The target is a plasmid stabilization protein from Flavobacteriaceae.

Target sequence: MKVVWTQKAESSFVGIVEYLEVMWDVNIAVRFVDNVDQTIASIRKNPEMFKISDYDRVSRAAFITKHTTMFYRVLEDIIEIELFWGNFDDPAKMESFFKS

Starting minibinder: MDILEKLSKLSKRVVERLEFVFDIAERFVENNDDGKGLAEFIYSRFTRRIIREARKELGISSDEAEEIFEELAEAFEEVLQ

Here is the predicted structure of the unmutated complex.
């Protein structure tokens, strides 16, 4: 299946990567990108593996980390990455970012 | 390439951050069907920020920054192939 990104998905993804690199370090940002890549690869093989979100009843919510969710849609032969959402307001939570 | 070598002598961290940008961009080109546009977005946004910060920390002139951007752009064309 074809994977495409909305402008909101691009902006929110880059915003999270920048946040992680500035507030933590490059290695933390790399691991987040690795998780995103692995999740998209899994969705490409099984597009409906994550359940539909109650938010809009169309988008699916893929948990990238404990604090980060990727929203996507399955549109015929297209997987559309729509938005990344994360909660980064607590530095102590960031220390557990990749442990849970 | 001459200016990038000078940067590496001044700040290993700046070069590591630029290498990170290129690594991410390459992965998006390889792993996504619309990856070239996304790679260009990542490249443009991160290199601008990294060089702006390096100018403050290392005292790089506007002319030197422009030369760095030109060398990075040439290197980035290889990623898009």
């Amino acid at each position: 299946m074809k994977v495409v990104w909305t402008q909101k998905a691009e902006s929110s993804f880059v915003g999270i990567v920048e946040y992680l690199e500035v507030m933590w370090d490059v290695n933390i940002a790399v691991r987040f990108v690795d998780n995103v890549d692995q999740t998209i690869a899994s969705i490409r093989k099984n597009p409906e593996m994550f359940k539909i979100s109650d938010y809009d009843r169309v988008s699916r919510a893929a948990f990238i980390t404990k604090h980060t969710t990727m929203f996507y849609r399955v549109l015929e032969d297209i997987i559309e990455i729509e938005l990344f959402w994360g909660n980064f307001d607590d530095p102590a939570k960031m220390e557990s970012f990749f442990k849970s | 390439m001459d200016i990038l070598e000078k940067l590496s002598k001044l700040s290993k961290r700046v070069v590591e951050r630029l290498e990170f940008v290129f690594d991410i961009a390459e992965r998006f080109v390889e792993n996504n069907d619309d990856g070239k546009g996304l790679a260009e977005f990542i490249y443009s946004r991160f290199t601008r920020r990294i060089i702006r910060e390096a100018r403050k920390e290392l005292g790089i002139s506007s002319d030197e920054a422009e030369e760095i951007f030109e060398e990075l752009a040439e290197a980035f064309e290889e990623v898009l192939q």

All structures and binding effects described here were computed, not measured.

The first step changed the binder by Phe28Trp, Ile42Met and Arg45Gln, and the variant ranked lower. Phe28 had rested on the target's Trp5 and Phe13, Ile42 had only grazed the target, and Arg45 had formed a salt bridge with its Glu18, which neutral glutamine cannot do. The variant could not be placed reliably, so the cause stayed uncertain.

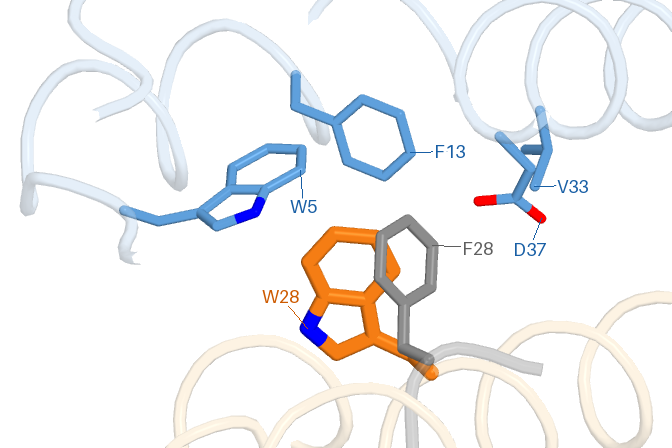
Phe28Trp near the target's Trp5, Phe13, Val33 and Asp37, with the old side chain gray, the new one orange and target residues blue. Throughout, dashed lines are the polar contacts of just the one model drawn; the text goes by what most predictions agree on, which may be fewer bonds.

Phe28Asp, Leu38Val, Phe46Trp and Arg49Gln together were computed to be unfavorable. No dependable complex emerged. The changes put a charge against the target's Trp5 and Phe13, resized two hydrophobic contacts and removed the charge that paired with its Glu18 and Glu21. Any of these could have mattered.

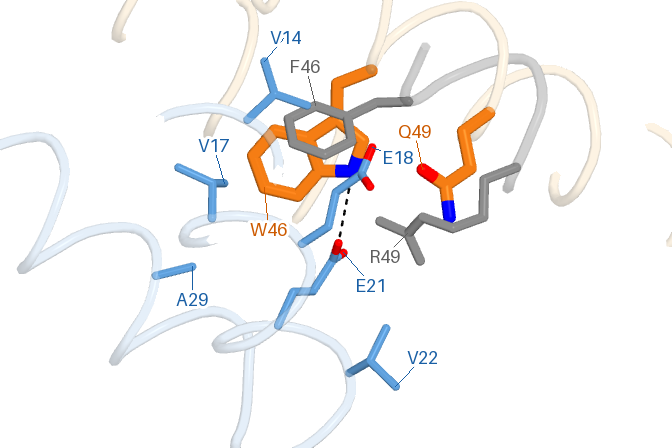
Phe46Trp and Arg49Gln with the target's Val14, Val17, Glu18 and Glu21.

With Asp34Gly alone, the modelled interaction became much stronger. The aspartate, in a binder loop, had lain against the target's Val4, whereas glycine made no lasting contact. The binder shifted: its Arg17 traded a salt bridge with target Glu21 for a hydrogen bond to Asn27, and its Asn31 bonded to target Asp37. Removing a charge beside a hydrophobic residue, or freeing the loop, may have allowed a better fit. The change was kept.

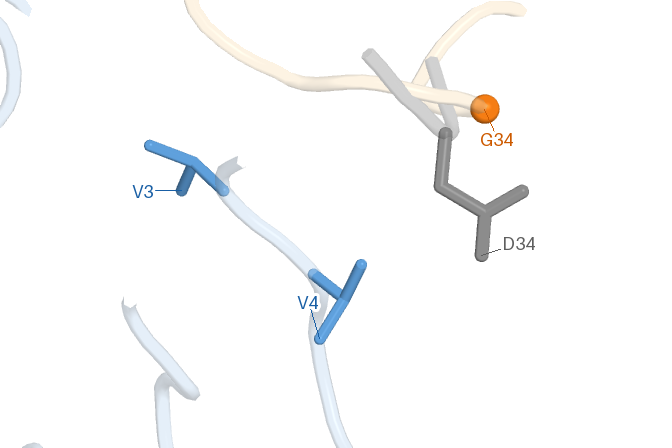
Asp34Gly beside the target's Val3 and Val4.

Ile50Tyr, in the binder's third helix, ranked higher and was carried forward. Isoleucine had touched only the target's Val26. Tyrosine covered Val30 as well and hydrogen-bonded to Asn27, which binder Arg17 released. A ring with a polar tip seemed to suit this spot, where valines adjoin an amide.

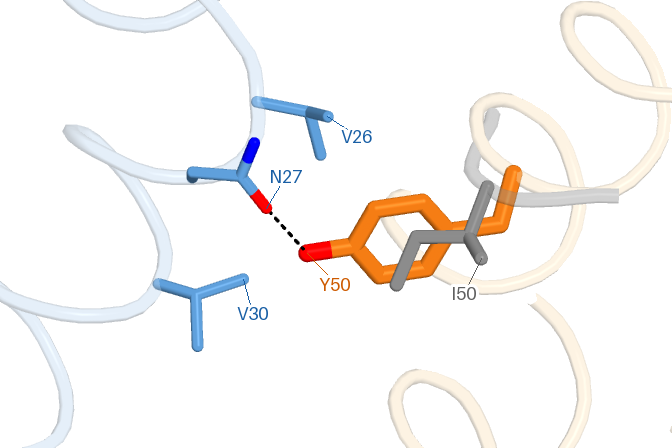
Ile50Tyr with the target's Val26, Asn27 and Val30.

Next came Arg27His, Asn31His and Tyr50Lys, predicted to be severely damaging. Arg27 had formed salt bridges with the target's Asp34 and Asp37, and Asn31 had bonded to Asp37. Histidine, shorter than arginine and mostly neutral, would replace those bridges poorly, and lysine lacks the ring that covered the valines. Without a trustworthy complex, these remained inferences.

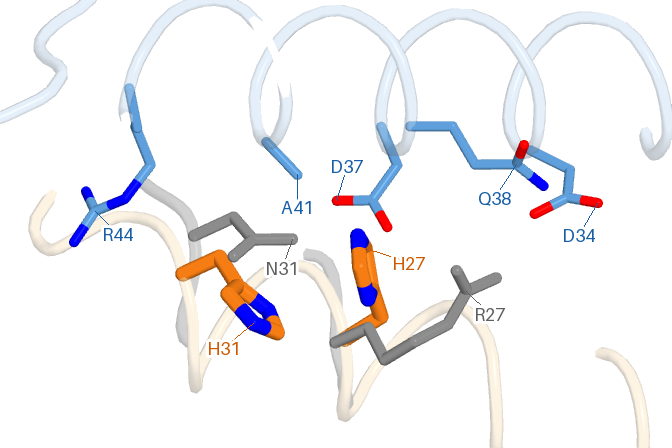
Arg27His and Asn31His, overlaid on the earlier pose, near the target's Asp34, Asp37 and Arg44.

The combination of Arg27Ala, Asp33Ala and Phe46Leu ranked far lower, with no reliable placement. It removed the same salt bridges, trimmed a loop residue lying on the target's Lys2, and shrank the ring that spanned its Val17, Val26, Ala29, Val30 and Val33.

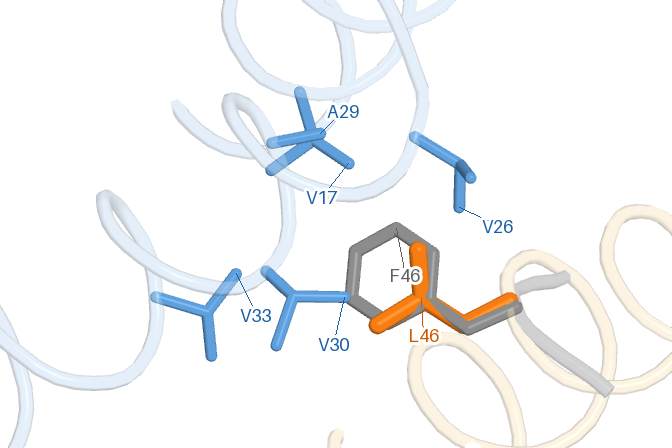
Phe46Leu, overlaid on the earlier pose, among the target's Val17, Val26, Ala29, Val30 and Val33.

Lys6Ala, Gly34Asn, Leu38Ile and Arg49Thr were jointly computed to be favorable, and all four were kept. Binder Asn34 lay against the target's Val4 and Trp5 and hydrogen-bonded to the Trp5 backbone, engaging a strand without the original aspartate's charge. Ile38 retained leucine's contacts with target Trp5, Glu10 and Phe13, while Thr49 replaced a salt bridge to Glu21 with a hydrogen bond. Binder position 6 stayed out of contact. No single change could be credited.

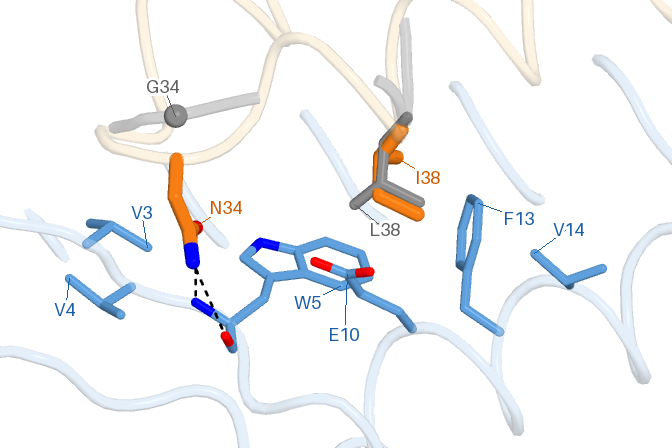
Leu38Ile and Gly34Asn near the target's Val4, Trp5, Glu10 and Phe13.

Asn34Leu made the modelled interaction much weaker. Leucine still touched the target's Trp5 but lost Val4 and the backbone hydrogen bond, and neighboring binder Asp33 lost a bond to target Val3. Since glycine had served well without side-chain bonds, hydrophobic bulk in this loop was probably part of the problem.

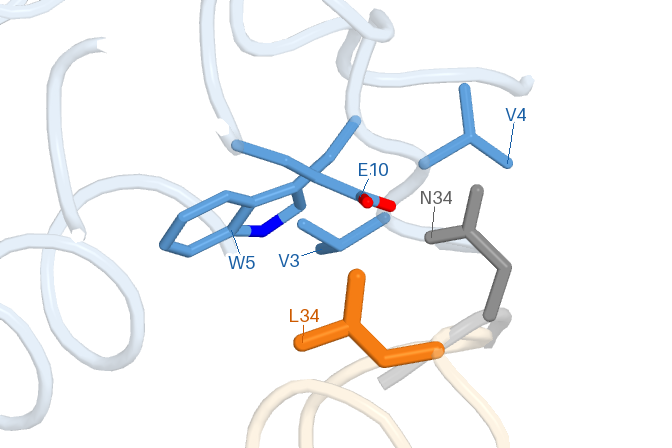
Asn34Leu beside the target's Val3, Val4 and Trp5.

The milder-looking Glu30Asp, Asp33Ser and Asn34Gln also ranked far below the best design so far. Binder position 30 had hardly met the target. Ser33 kept the backbone pairing with target Val3 but lost aspartate's additional bond there and its contact with Lys2. Gln34 still bonded to the target's Trp5 backbone but no longer nestled against Val4 and Trp5, suggesting that the bond alone was not enough.

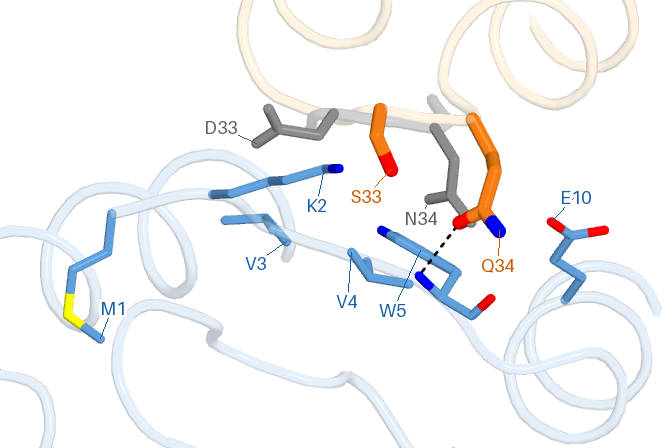
Asp33Ser and Asn34Gln along the target's Lys2, Val3, Val4 and Trp5.

Arg27Glu, Phe28Asn, Phe41Ala and Phe46His were predicted to be highly damaging. Glutamate would face the target's Asp34 and Asp37 with a like charge, and three phenylalanines on largely hydrophobic surface became smaller or more polar. No credible complex was obtained to separate these effects.

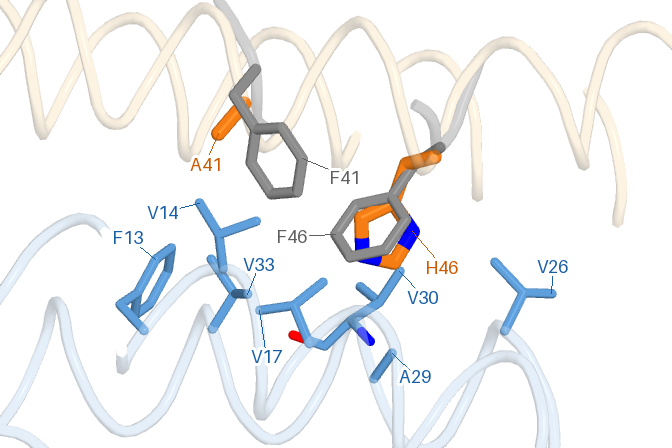
Phe46His and Phe41Ala, overlaid on the earlier pose, with the target's Phe13, Val14, Val17, Val30 and Val33.

A step combining Asp33Tyr, Ile38Val and Phe46Met was computed to be very unfavorable. Tyr33 reached the target's Trp5 and Ile40 but gave up the hydrogen bonds to Val3. Val38 lost target Phe13, and Met46 kept only Val17 from phenylalanine's broad patch. The binder shifted, restoring the starting design's salt bridge between its Arg17 and target Glu21.

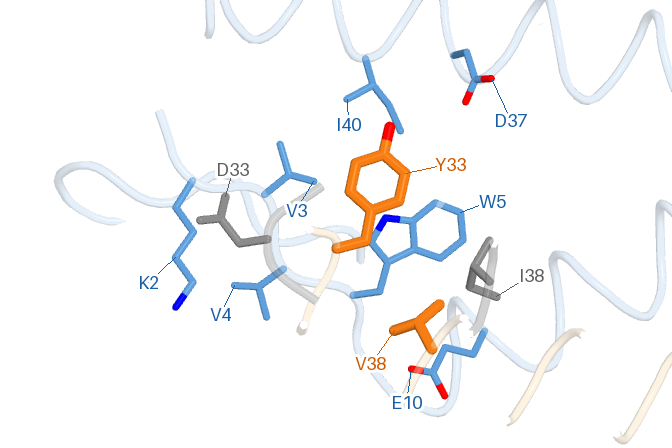
Asp33Tyr and Ile38Val near the target's Val3, Trp5, Glu10 and Ile40.

Phe41Met by itself ranked far lower. The ring, in the third helix, had covered the target's Phe13, Val14 and Val17; methionine touched Glu10 and Val14 instead. The binder moved, and its second helix lost contacts with target Val30 and Asp34. A broad, rigid side chain here may have helped hold the orientation.

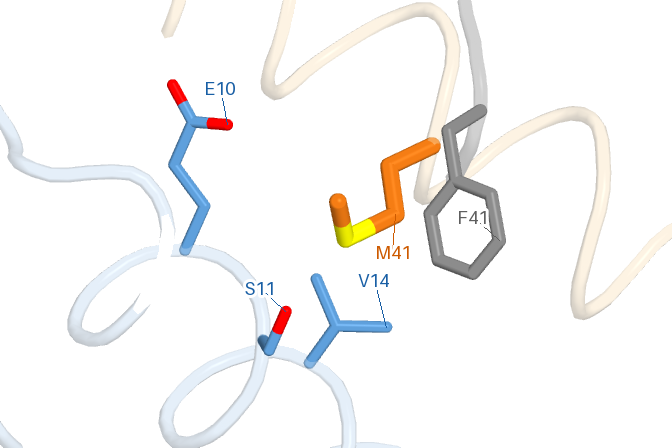
Phe41Met with the target's Glu10, Ser11 and Val14, the old binder superimposed on the new pose.

Tested alone, Phe46Leu greatly weakened the modelled interaction. Leucine touched the target's Val17 and Glu18, abandoning Val26, Ala29, Val30 and Val33, and the binder slid in a similar way. Hydrophobicity alone apparently could not replace the size and shape of the phenyl ring.

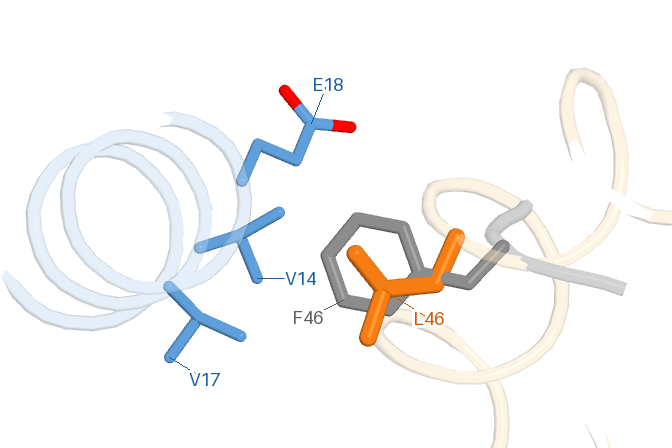
Phe46Leu with the target's Val14, Val17 and Glu18, the old binder superimposed on the new pose.

Phe20Trp, Asn31Thr and Asn32Trp together ranked far lower. Trp20 added contact with the target's Val33 and a hydrogen bond to its Asp34, and Trp32 spread over Val3, Trp5 and Ile40. However, the asparagines' hydrogen bonds to target Asp37, Arg44 and Trp5 disappeared, as did binder Arg27's bridge to Asp34. The added packing seemingly did not repay these polar losses.

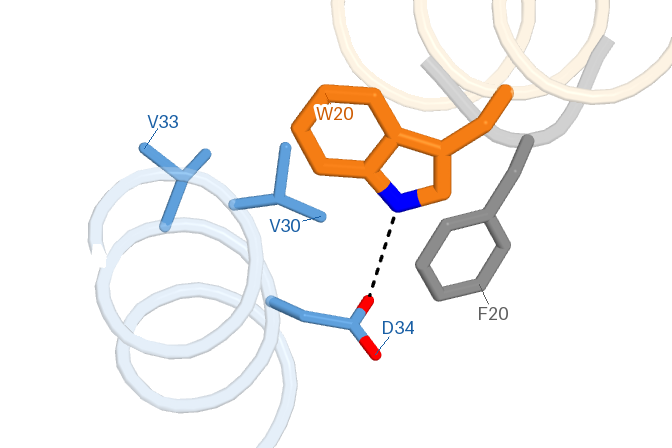
Phe20Trp against the target's Val30, Val33 and Asp34.

Ile38Met was predicted to be severely damaging. Methionine kept the target's Trp5 and Glu10 but lost Phe13, and the binder shifted. Leucine and isoleucine had both reached Phe13 in this orientation while valine had not, so both branching and sufficient length may have mattered.

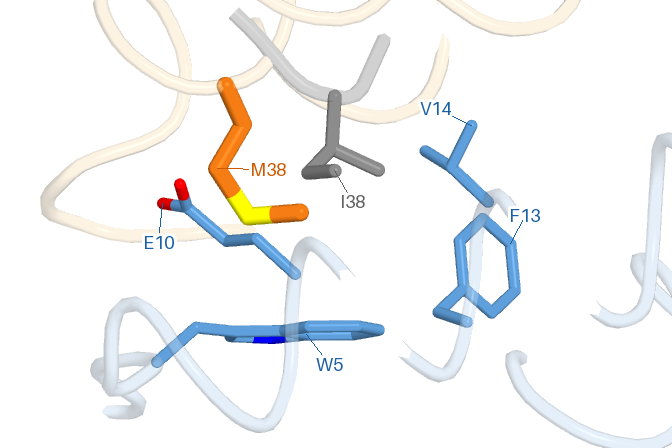
Ile38Met near the target's Trp5, Glu10, Phe13 and Val14.

With Phe28Tyr, in the second helix, the modelled interaction weakened. Tyrosine hydrogen-bonded to the target backbone at Val33 and Asp37 but lost Phe13 and Val36, and binder Ile42 and Tyr50 also lost contacts. Accommodating a hydroxyl in this mostly hydrophobic site may have disturbed the surrounding fit.

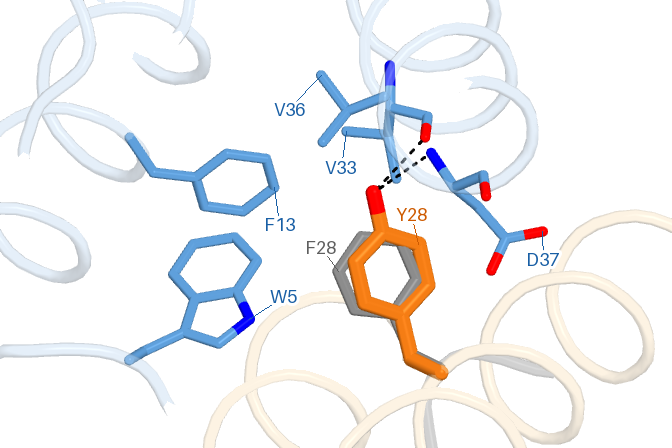
Phe28Tyr among the target's Trp5, Phe13, Val33, Val36 and Asp37.

Phe28Ile, Phe41Trp and Phe69Tyr were predicted to be advantageous as a set, and were carried forward. Trp41 covered the target's Val14, Val17 and Glu18, giving up Phe13. Ile28 kept only target Asp37 from phenylalanine's contacts, and Tyr69 lay off the interface. The larger ring at position 41 may have helped, but it was not tested alone, and the contacts did not clearly explain the gain.

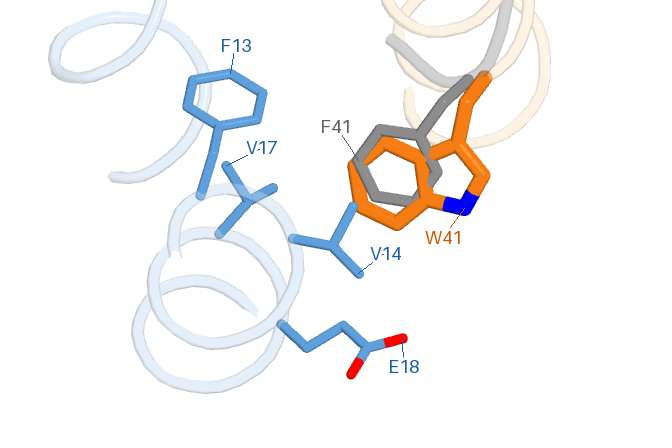
Phe41Trp with the target's Phe13, Val14, Val17 and Glu18.

Arg27Tyr, Ile38Tyr, Arg45Lys and Glu53Gln ranked far lower, and no reliable complex was found. Tyr27 could not form salt bridges with the target's aspartates, and Tyr38 may have crowded Trp5 and Phe13. Lys45 preserved the charge that had faced target Glu18 and Glu21, and binder Glu53 had only brushed Val26, making those two less likely causes.

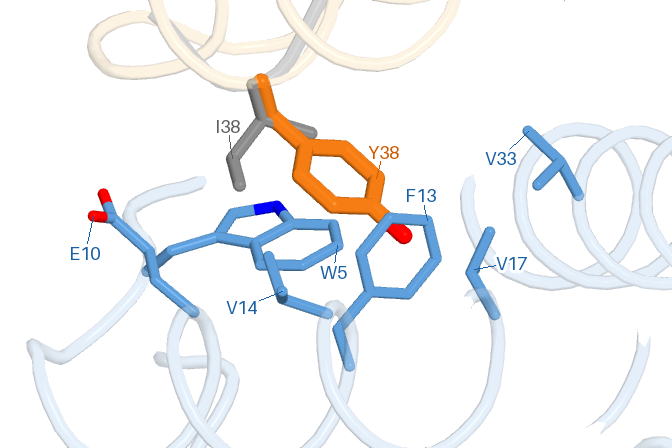
Ile38Tyr, overlaid on the earlier pose, near the target's Trp5, Glu10 and Phe13.

The best design overall carried Lys6Ala, Phe28Ile, Asp34Asn, Leu38Ile, Phe41Trp, Arg49Thr, Ile50Tyr and Phe69Tyr. It ranked far above the start, with a confidently predicted interface.

Final minibinder: MDILEALSKLSKRVVERLEFVFDIAERIVENNDNGKGIAEWIYSRFTRTYIREARKELGISSDEAEEIYEELAEAFEEVLQ

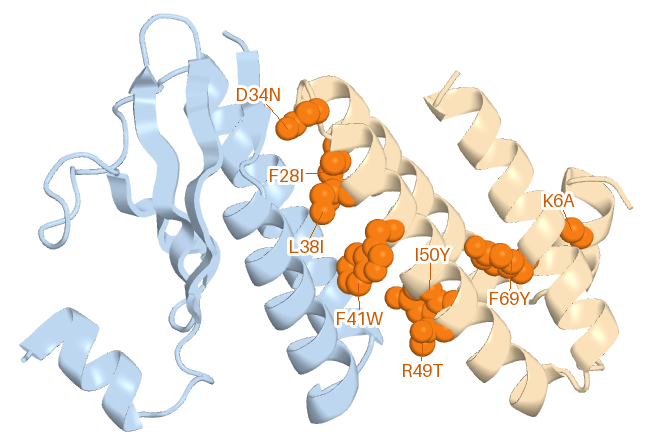
The final complex, with the target pale blue, the binder pale orange and side chains that differ from the start as orange spheres.

Against this target, the predictions favored aromatic side chains on the valine-rich helical surface: phenylalanine at binder position 46 across target Val17, Val26, Ala29, Val30 and Val33, tryptophan or phenylalanine at 41 over Val14 and Val17, and tyrosine at 50 beside Val26, Val30 and Asn27. They favored isoleucine or leucine at 38, against target Trp5 and Phe13, and isoleucine or phenylalanine at 28.

Around that core, the favored designs kept binder Arg27 opposite target Asp34 and Asp37, binder Arg45 opposite Glu18 and Glu21, and binder Asn31, Asn32 and Asp33 hydrogen-bonded to the target, though these positions were changed only in combinations. At binder position 34, beside the target's first strand, the predictions favored a small, uncharged glycine or asparagine.

The clearest things to avoid, as computed from single changes, were aspartate or leucine at binder position 34, methionine at 38 or 41, leucine at 46 and tyrosine at 28. New contacts were no guarantee of a higher rank when they displaced existing hydrogen bonds or packing.